Design review of an antibody Fv against a YwbE family protein

The target was a YwbE family protein: MERNMKMTAVPERNEIEIGMTVWVVQKQDQRSGNLTEGVVKKILTKASFHPHGIKVMLESGVVGRVKEIKR

The starting Fv, with heavy (H:) and light (L:) chains each numbered sequentially, was: VH: QVQLQQSGPRLVRPSQTLSLTCAISGDSVTNTWFFWSWIRQSPSRGLEWLGRTYYSPGGYNDYAVSVKSRITVNPDTSRNQFTLQLNSVTPEDTALYYCARLNIGNVGSPGFYFDYWGQGTLVTVSS VL: QSALTQPASVSGSPGQSITISCTGTSSDVDDDDFINWYQQHPDKAPKVLLYEDSKRASGVSSRFSGSKSGNTASLTISGLQAEDQADYHCSSEIFGTPTVFGGGTKLTVL

Modelled complex:
């Protein structure tokens, strides 16, 4: 268990499930850091971790990298 | 059997709006496992993705930066089709236009690919 | 200019193997994005051959194979046949925008 679980890490693939509400950064928002909220429809990154976040498609049709899971 | 049938004018004058229609059979424009897309092809630029629509509450569209000030893609659920409108055309918009269905794959697969294409419409922009 | 670079043409003789490359820049294509390959015969719409770098679409011969290393994807056609003469396009069907196509490669079978 990491001593500071929220310091720098984005959620890993195994923390993300279809049907979860997440906040993503879309490619056009990478510089601004603006977040888009939505429900996960598809998990697109196969690797267990990506330093910029796991890429997902939301039910809205938006694609982005998960920065935070809404708990 | 999925089929995409294109229709629309083949000659458009500069400064006017290019409008094309893609009629869908064997599937629904409201199917949320697909994006409905427009792609064009010219000898100088090859294949060029223009935009897509995704059926969701409130609608969702993505457009290529090169055309996003001039393009609209809309679903038409009553006719099971989707349309392209490209405003203020110039001769540089002369191309073979395709509609295509982007398959987002099944739940366990990330694979996005264009699995069905329309027959193509050669649109010439000239006076 | 396309963010995916392909050779303009490639040629081979029947029975040989050929490889078509598709190279992206790191600024435009994410390292976890996939490359797809499409075949296009004259006067026909493109047809998907491979998706997710190396998976064959339904009905595609095992003579077509794909791989990706770093920012370069490769399509290999083994046992080259006359009907393989066509244009070949790579694409990154990047989720979100934009979808990117390579410039295309004309394969000539001599």
């Amino acid at each position: 268990m990491e001593r500071n679980m929220k310091m720098t890490a984005v959620p890993e693939r195994n923390e993300i499930e279809i049907g979860m509400t997440v906040w993503v950064v879309q490619k056009q928002d990478q510089r601004s850091g603006n977040l888009t909220e939505g429900v996960v429809k598809k998990i697109l990154t196969k690797a267990s971790f990506h330093p910029h976040g796991i890429k997902v498609m939301l039910e809205s049709g938006v694609v982005g990298r998960v920065k935070e899971i809404k708990r | 059997q999925v089929q995409l049938q294109q229709s629309g004018p083949r000659l458009v004058r500069p400064s006017q709006t290019l409008s094309l229609t893609c009629a869908i059979s064997g599937d629904s424009v409201t199917n949320t496992w697909f994006f409905w897309s427009w792609i064009r092809q010219s000898p100088s630029r090859g294949l060029e993705w223009l935009g897509r629509t995704y059926y969701s509450p409130g609608g969702y569209n993505d457009y290529a930066v090169s055309v996003k000030s001039r393009i609209t893609v809309n679903p038409d659920t009553s006719r099971n089709q989707f349309t392209l409108q490209l405003n203020s055309v110039t001769p540089e918009d002369t191309a073979l236009y395709y509609c295509a269905r982007l398959n987002i794959g099944n739940v366990g697969s990330p694979g996005f690919y264009f699995d069905y294409w329309g027959q193509g419409t050669l649109v010439t922009v000239s006076s | 200019q396309s963010a995916l670079t392909q050779p303009a043409s490639v040629s081979g003789s029947p029975g040989q193997s050929i490889t078509i490359s598709c190279t992206g820049t790191s600024s435009d294509v994410d390292d976890d994005d996939f490359i797809n390959w499409y075949q296009q015969h004259p006067d026909k719409a493109p047809k998907v051959l491979l998706y997710e770098d190396s998976k064959r679409a339904s009905g595609v011969s095992s003579r077509f194979s794909g791989s990706k290393s770093g920012n370069t994807a490769s399509l290999t056609i083994s046992g080259l046949q006359a009907e393989d003469q066509a244009d070949y396009h790579c694409s990154s069907e990047i989720f979100g925008t934009p979808t990117v196509f390579g410039g295309g490669t004309k394969l000539t079978v001599l």

All structures and binding changes described here were predicted by computation, not observed in experiments.

From what the model said, L:E52L likely diminished binding. The CDR-L2 glutamate had formed a salt bridge with target loop residue K46, and with leucine the complex could not be placed reliably. Losing the negative charge opposite that lysine was the probable cause. The starting sequence remained the working design.

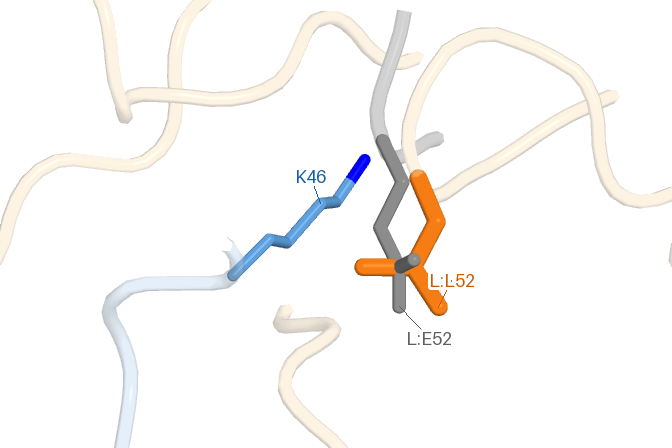
L:E52L beside target K46, with the old side chain gray, the new one orange and the target blue. The close-ups each come from a single predicted structure, whose polar contacts are dashed; a bond that most other predictions lack is treated as absent in the text.

H:P110L pushed predicted binding upward and entered the working design. The CDR-H3 proline had only grazed target K42, whereas leucine rested against K46, plausibly using the lysine's hydrocarbon stem. H:F112 also traded target K42 for M57, and L:D30 lost its salt bridge to target K55.

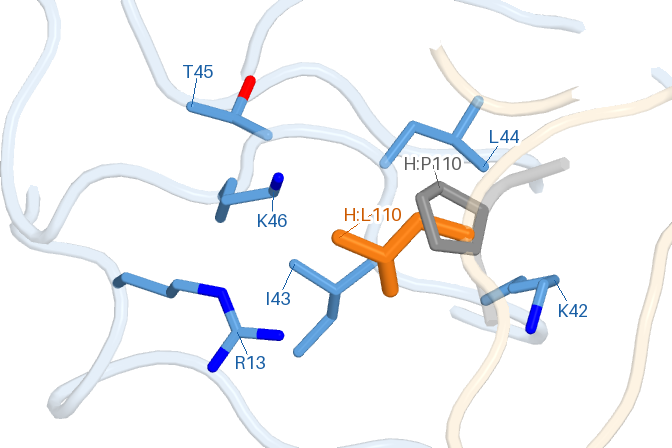
H:P110L with target R13 and the stretch from K42 to K46.

With L:D28E on the binder, modelled binding was flat against the working design, so aspartate stayed. The longer CDR-L1 side chain gave up a salt bridge to target K27 and found no lasting partner, suggesting that this pairing contributed little.

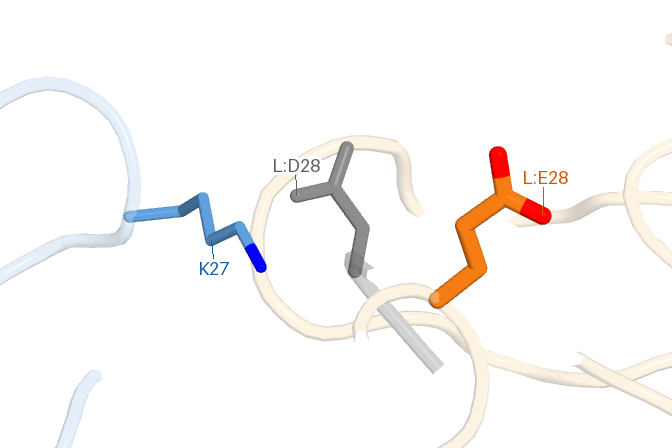
L:D28E beside target K27.

The computed outcome of H:Y60R+H:L110P was a less stable complex, and the pair was dropped. In CDR-H2, arginine lay against target G61 and V62 as tyrosine had, while the restored proline lost target K46. Undoing the earlier gain could explain the decline, but the arginine's own effect was not isolated.

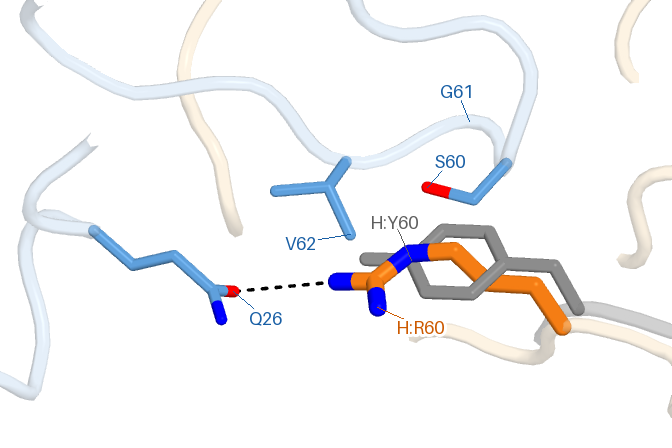
H:Y60R with target Q26, S60, G61 and V62.

According to the model, L:P98I likely enhanced binding, and it was carried forward. Neither residue at this CDR-L3 position held a steady target contact. Elsewhere, L:F95 gained target K55 and V63, and L:D32 formed a salt bridge to K55, although other contacts lapsed. The benefit seemed indirect, perhaps from freeing the loop of proline's backbone constraint.

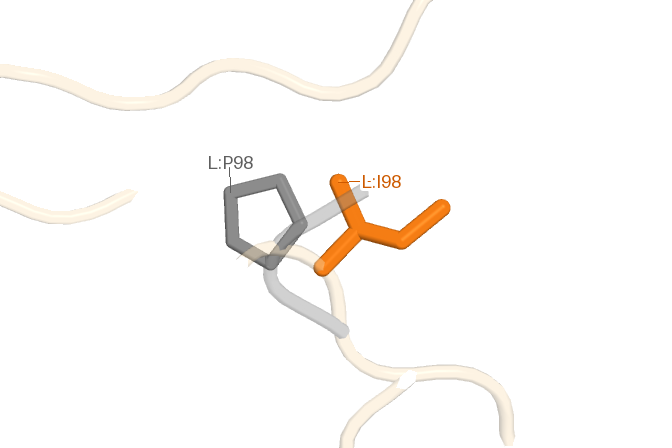
L:P98I, with no target residue near enough to draw.

L:F95P drove predicted binding downward and was rejected. The CDR-L3 phenylalanine had covered target Q26, K27, K55, V63, G64 and R65, while proline met only L44. Nearby L:T97 also lost target V63. Proline probably could not replace the broad aromatic surface and may have reshaped the loop.

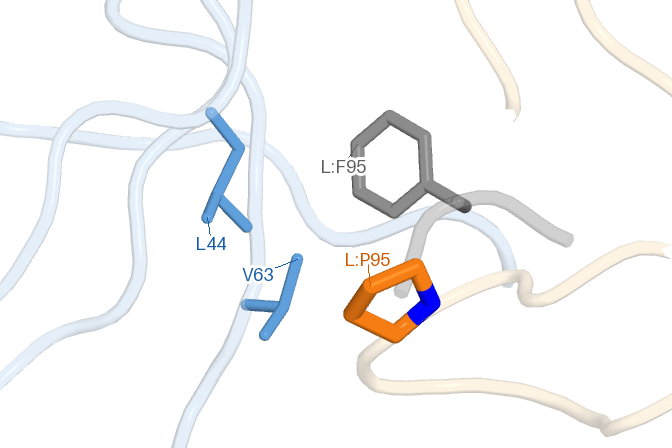
L:F95P with target L44 and V63, the old binder overlaid on the new pose.

L:D31N left expected binding about level with the working design and was not kept. The neutral amide in CDR-L1 lost the aspartate's hydrogen bond to target H50, so neither that bond nor this charge appeared essential.

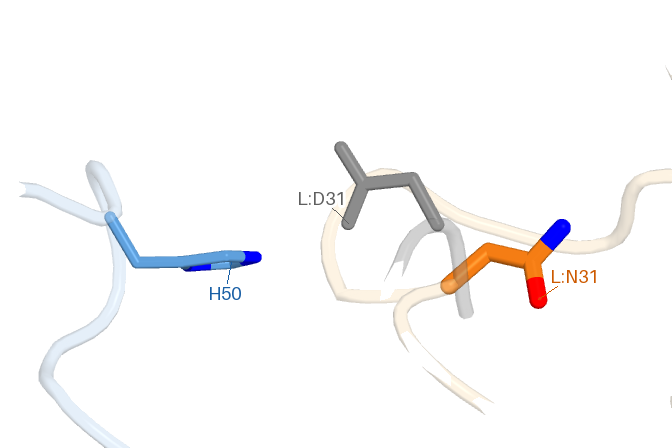
L:D31N beside target H50.

The predicted effect of L:D32L was to destabilize the complex, so it was discarded. This CDR-L1 aspartate had hydrogen-bonded to target T45 and formed salt bridges with strand residues K55 and R65. Leucine held no lasting contact, and L:D30 lost its own bridge to R65. A hydrocarbon side chain seemed poorly suited to this polar, positive patch.

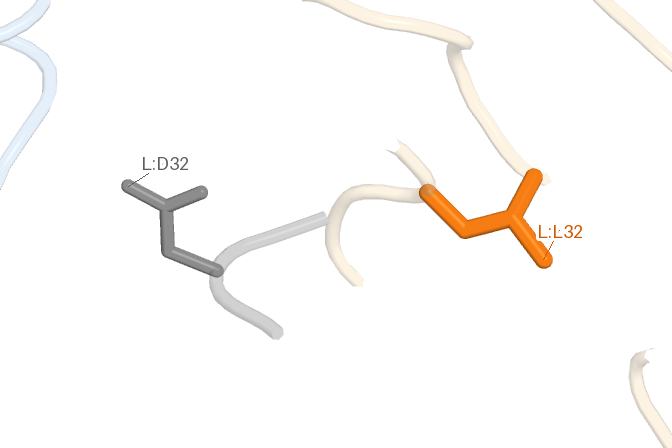
L:D32L, with the old binder overlaid on the new pose and no target residue close enough to show.

The model indicated that H:W33A+H:L110I likely strengthened binding, and both mutations joined the working design. In CDR-H1, alanine gave up the tryptophan's contact with target K41, and H:T32 lost its hydrogen bond to that lysine. In CDR-H3, isoleucine kept target K46 and added L44. The extra hydrophobic packing may have helped, but neither mutation was tested alone.

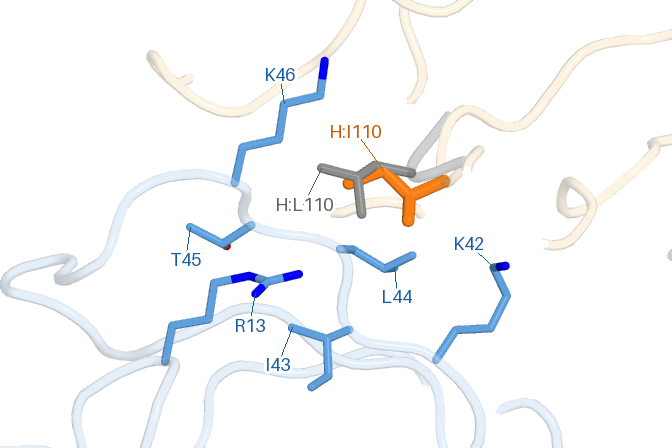
H:L110I with target R13 and residues K42 through K46.

L:E52M+L:E93R sent computed binding sharply downward and was rejected. Methionine lost the salt bridge to target K46 and merely brushed it. In CDR-L3, position 93 exchanged a glancing contact with target K55 for one with L44. Removing acids and adding arginine probably suited this lysine-rich surface poorly, though each mutation's share was unknown.

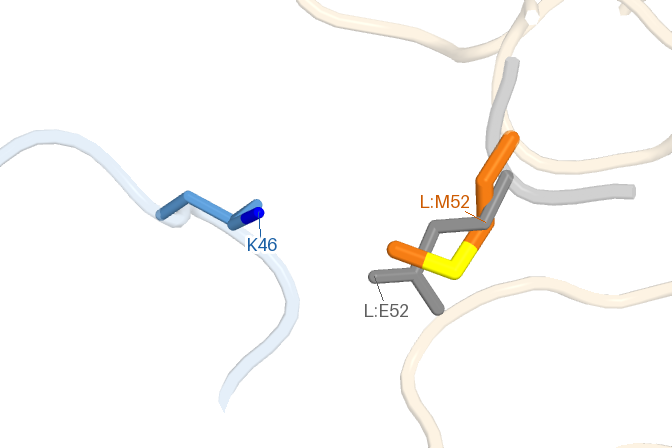
L:E52M beside target K46.

With H:G105W, predicted binding fell below the working design, and glycine stayed. The CDR-H3 glycine had skimmed target K42, and tryptophan, for all its bulk, only skimmed K41 and K42. Neighboring H:I104 came away from K41. The loop may have needed glycine's small size or flexibility.

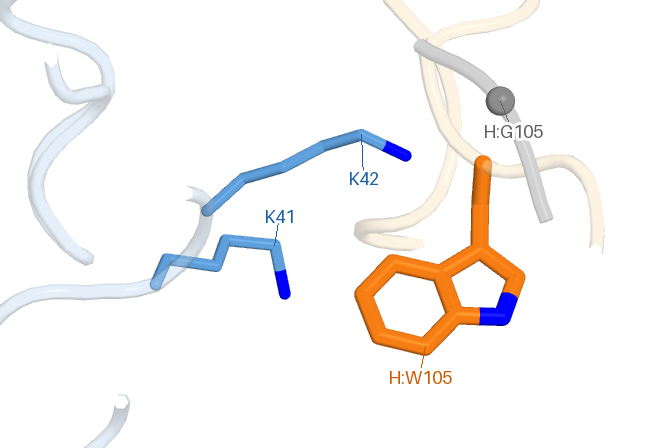
H:G105W with target K41 and K42.

The modelled outcome of H:I110Q was a complex of about the same stability, and isoleucine was retained. Glutamine lay against target L44 and K46 just as isoleucine had, suggesting that reaching this loop mattered more than being strictly hydrophobic. H:I104 lost target K41 here too, without evident cost.

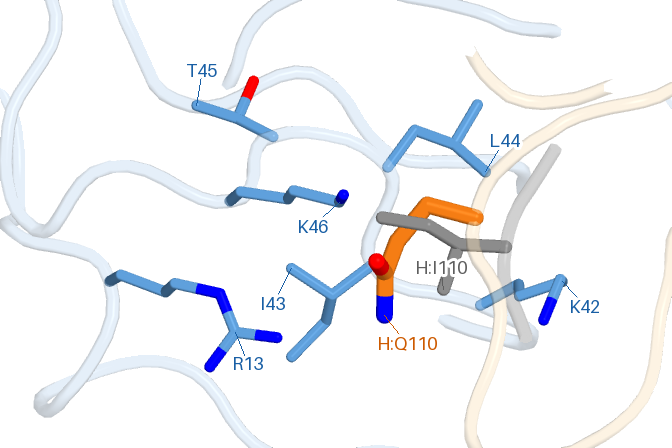
H:I110Q with target R13 and the segment from K42 to K46.

By the model's account, L:I98D likely had little effect on binding, and it was not adopted. Isoleucine by now leaned on target K27, which aspartate scarcely reached. Tolerance of such different side chains supported the idea that the earlier gain came from removing proline.

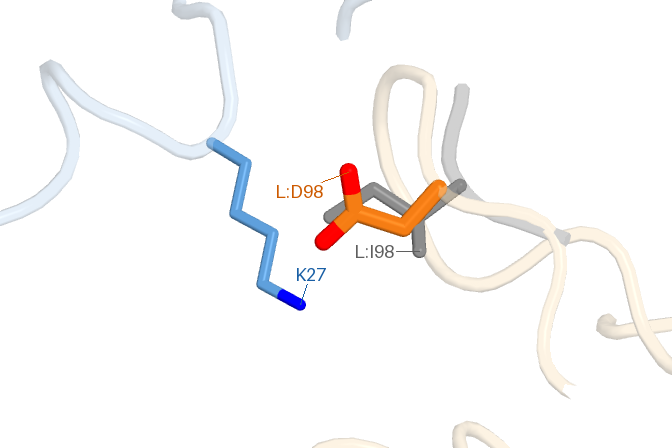
L:I98D beside target K27.

H:Y54G+H:S56R pushed expected binding far downward and was dropped. In CDR-H2, tyrosine had covered target M57, S60 and G61, and serine had hydrogen-bonded to the S60 backbone. The mutant had no dependable bound arrangement. Loss of the ring, loss of the hydrogen bond or crowding by arginine could each have contributed.

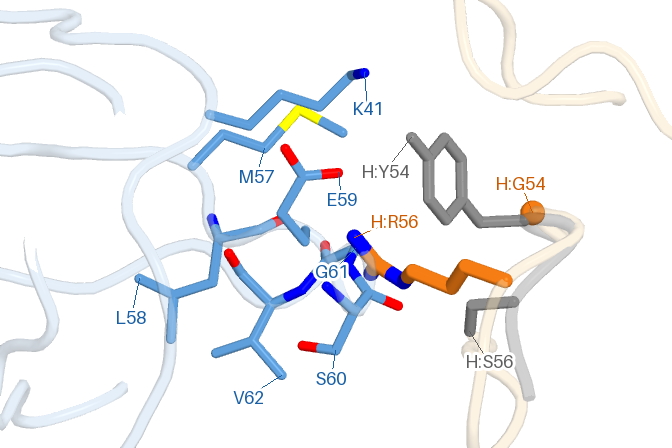
H:Y54G+H:S56R overlaid on the earlier design's pose, with target K41 and M57 through V62.

H:F112L brought computed binding down relative to the working design, so phenylalanine stayed. Both CDR-H3 side chains contacted target L44, but with leucine, H:I104 lost target K41, L:D32 lost a backbone hydrogen bond to target K55, and L:E52 lost its packing against target K46. The larger ring may have helped seat both chains.

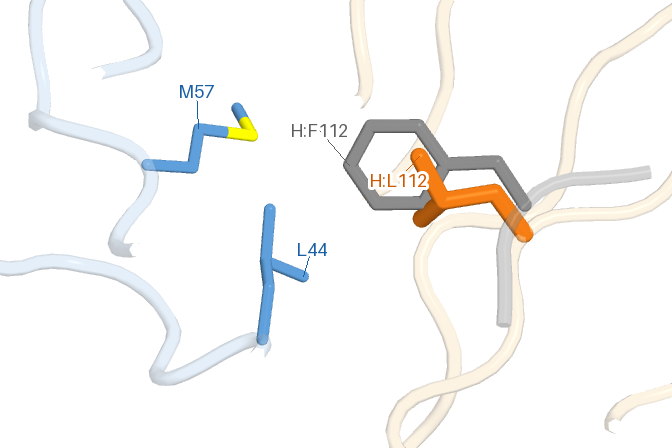
H:F112L with target L44 and M57.

The predicted result of H:N106Y was essentially unchanged stability, and it was set aside. Asparagine and tyrosine alike only grazed target K42 from CDR-H3, so the ring apparently found no useful surface.

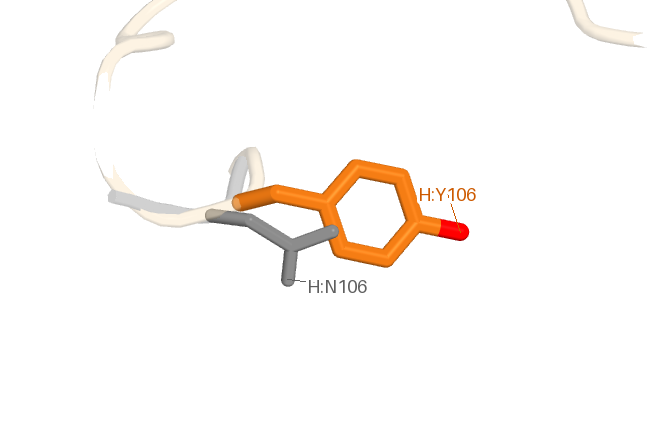
H:N106Y, with no target residue within drawing range.

From what the model said, H:N106P likely made little difference to binding, and it was not carried forward. The position gained a backbone hydrogen bond to target K42, and H:T32 regained its bond to target K41, but L:F34 lost target K46. These shifts may have offset one another.

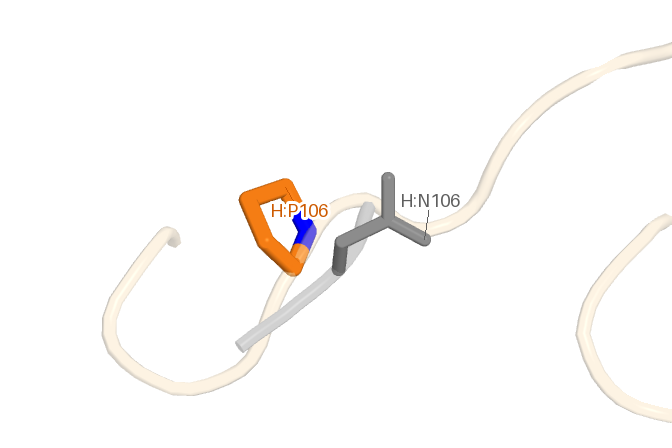
H:N106P, with no target residue near enough to show.

Basically, H:T32S moved predicted binding neither way, and threonine stayed. Both CDR-H1 residues made only marginal contact with target K41, so the methyl group seemed dispensable.

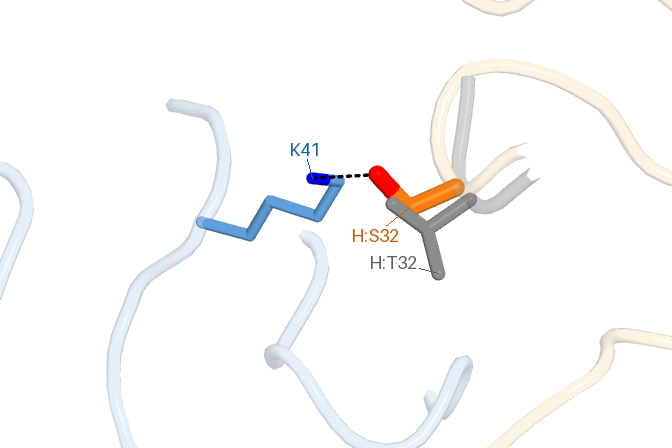
H:T32S beside target K41.

The best design carried H:W33A+H:P110I+L:P98I. It had a confidently modelled interface and was predicted to bind far better than the start. Its sequence was: VH: QVQLQQSGPRLVRPSQTLSLTCAISGDSVTNTAFFWSWIRQSPSRGLEWLGRTYYSPGGYNDYAVSVKSRITVNPDTSRNQFTLQLNSVTPEDTALYYCARLNIGNVGSIGFYFDYWGQGTLVTVSS VL: QSALTQPASVSGSPGQSITISCTGTSSDVDDDDFINWYQQHPDKAPKVLLYEDSKRASGVSSRFSGSKSGNTASLTISGLQAEDQADYHCSSEIFGTITVFGGGTKLTVL

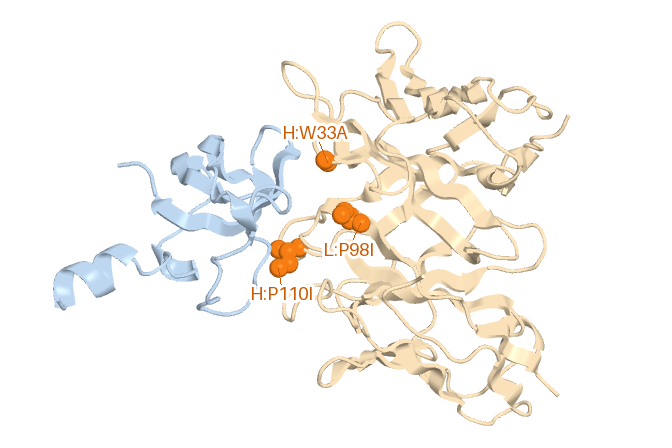
The final complex, with the target pale blue, the binder pale orange and side chains differing from the start as orange spheres.

Overall, the predictions favored light-chain acids opposite the target's basic residues, above all L:E52 at K46 and L:D32 at T45, K55 and R65. They also favored aromatic rings at L:F95, against target K27, Q30 and R65 in the final model, and at H:F112, against target L44. The ring of H:Y54 and the small hydroxyl side chain of H:S56 appeared to suit target M57, S60 and G61, though they were tested only together.

At H:110, the model preferred a side chain that reached target L44 and K46, with isoleucine and glutamine serving similarly. At L:98, both isoleucine and aspartate were acceptable. The mutations tried at L:D28, L:D31, H:T32 and H:N106 made little predicted difference. The predictions argued against proline at H:110, L:95 and L:98, against a bulky replacement for H:G105, and against trading the key acids for hydrophobic side chains.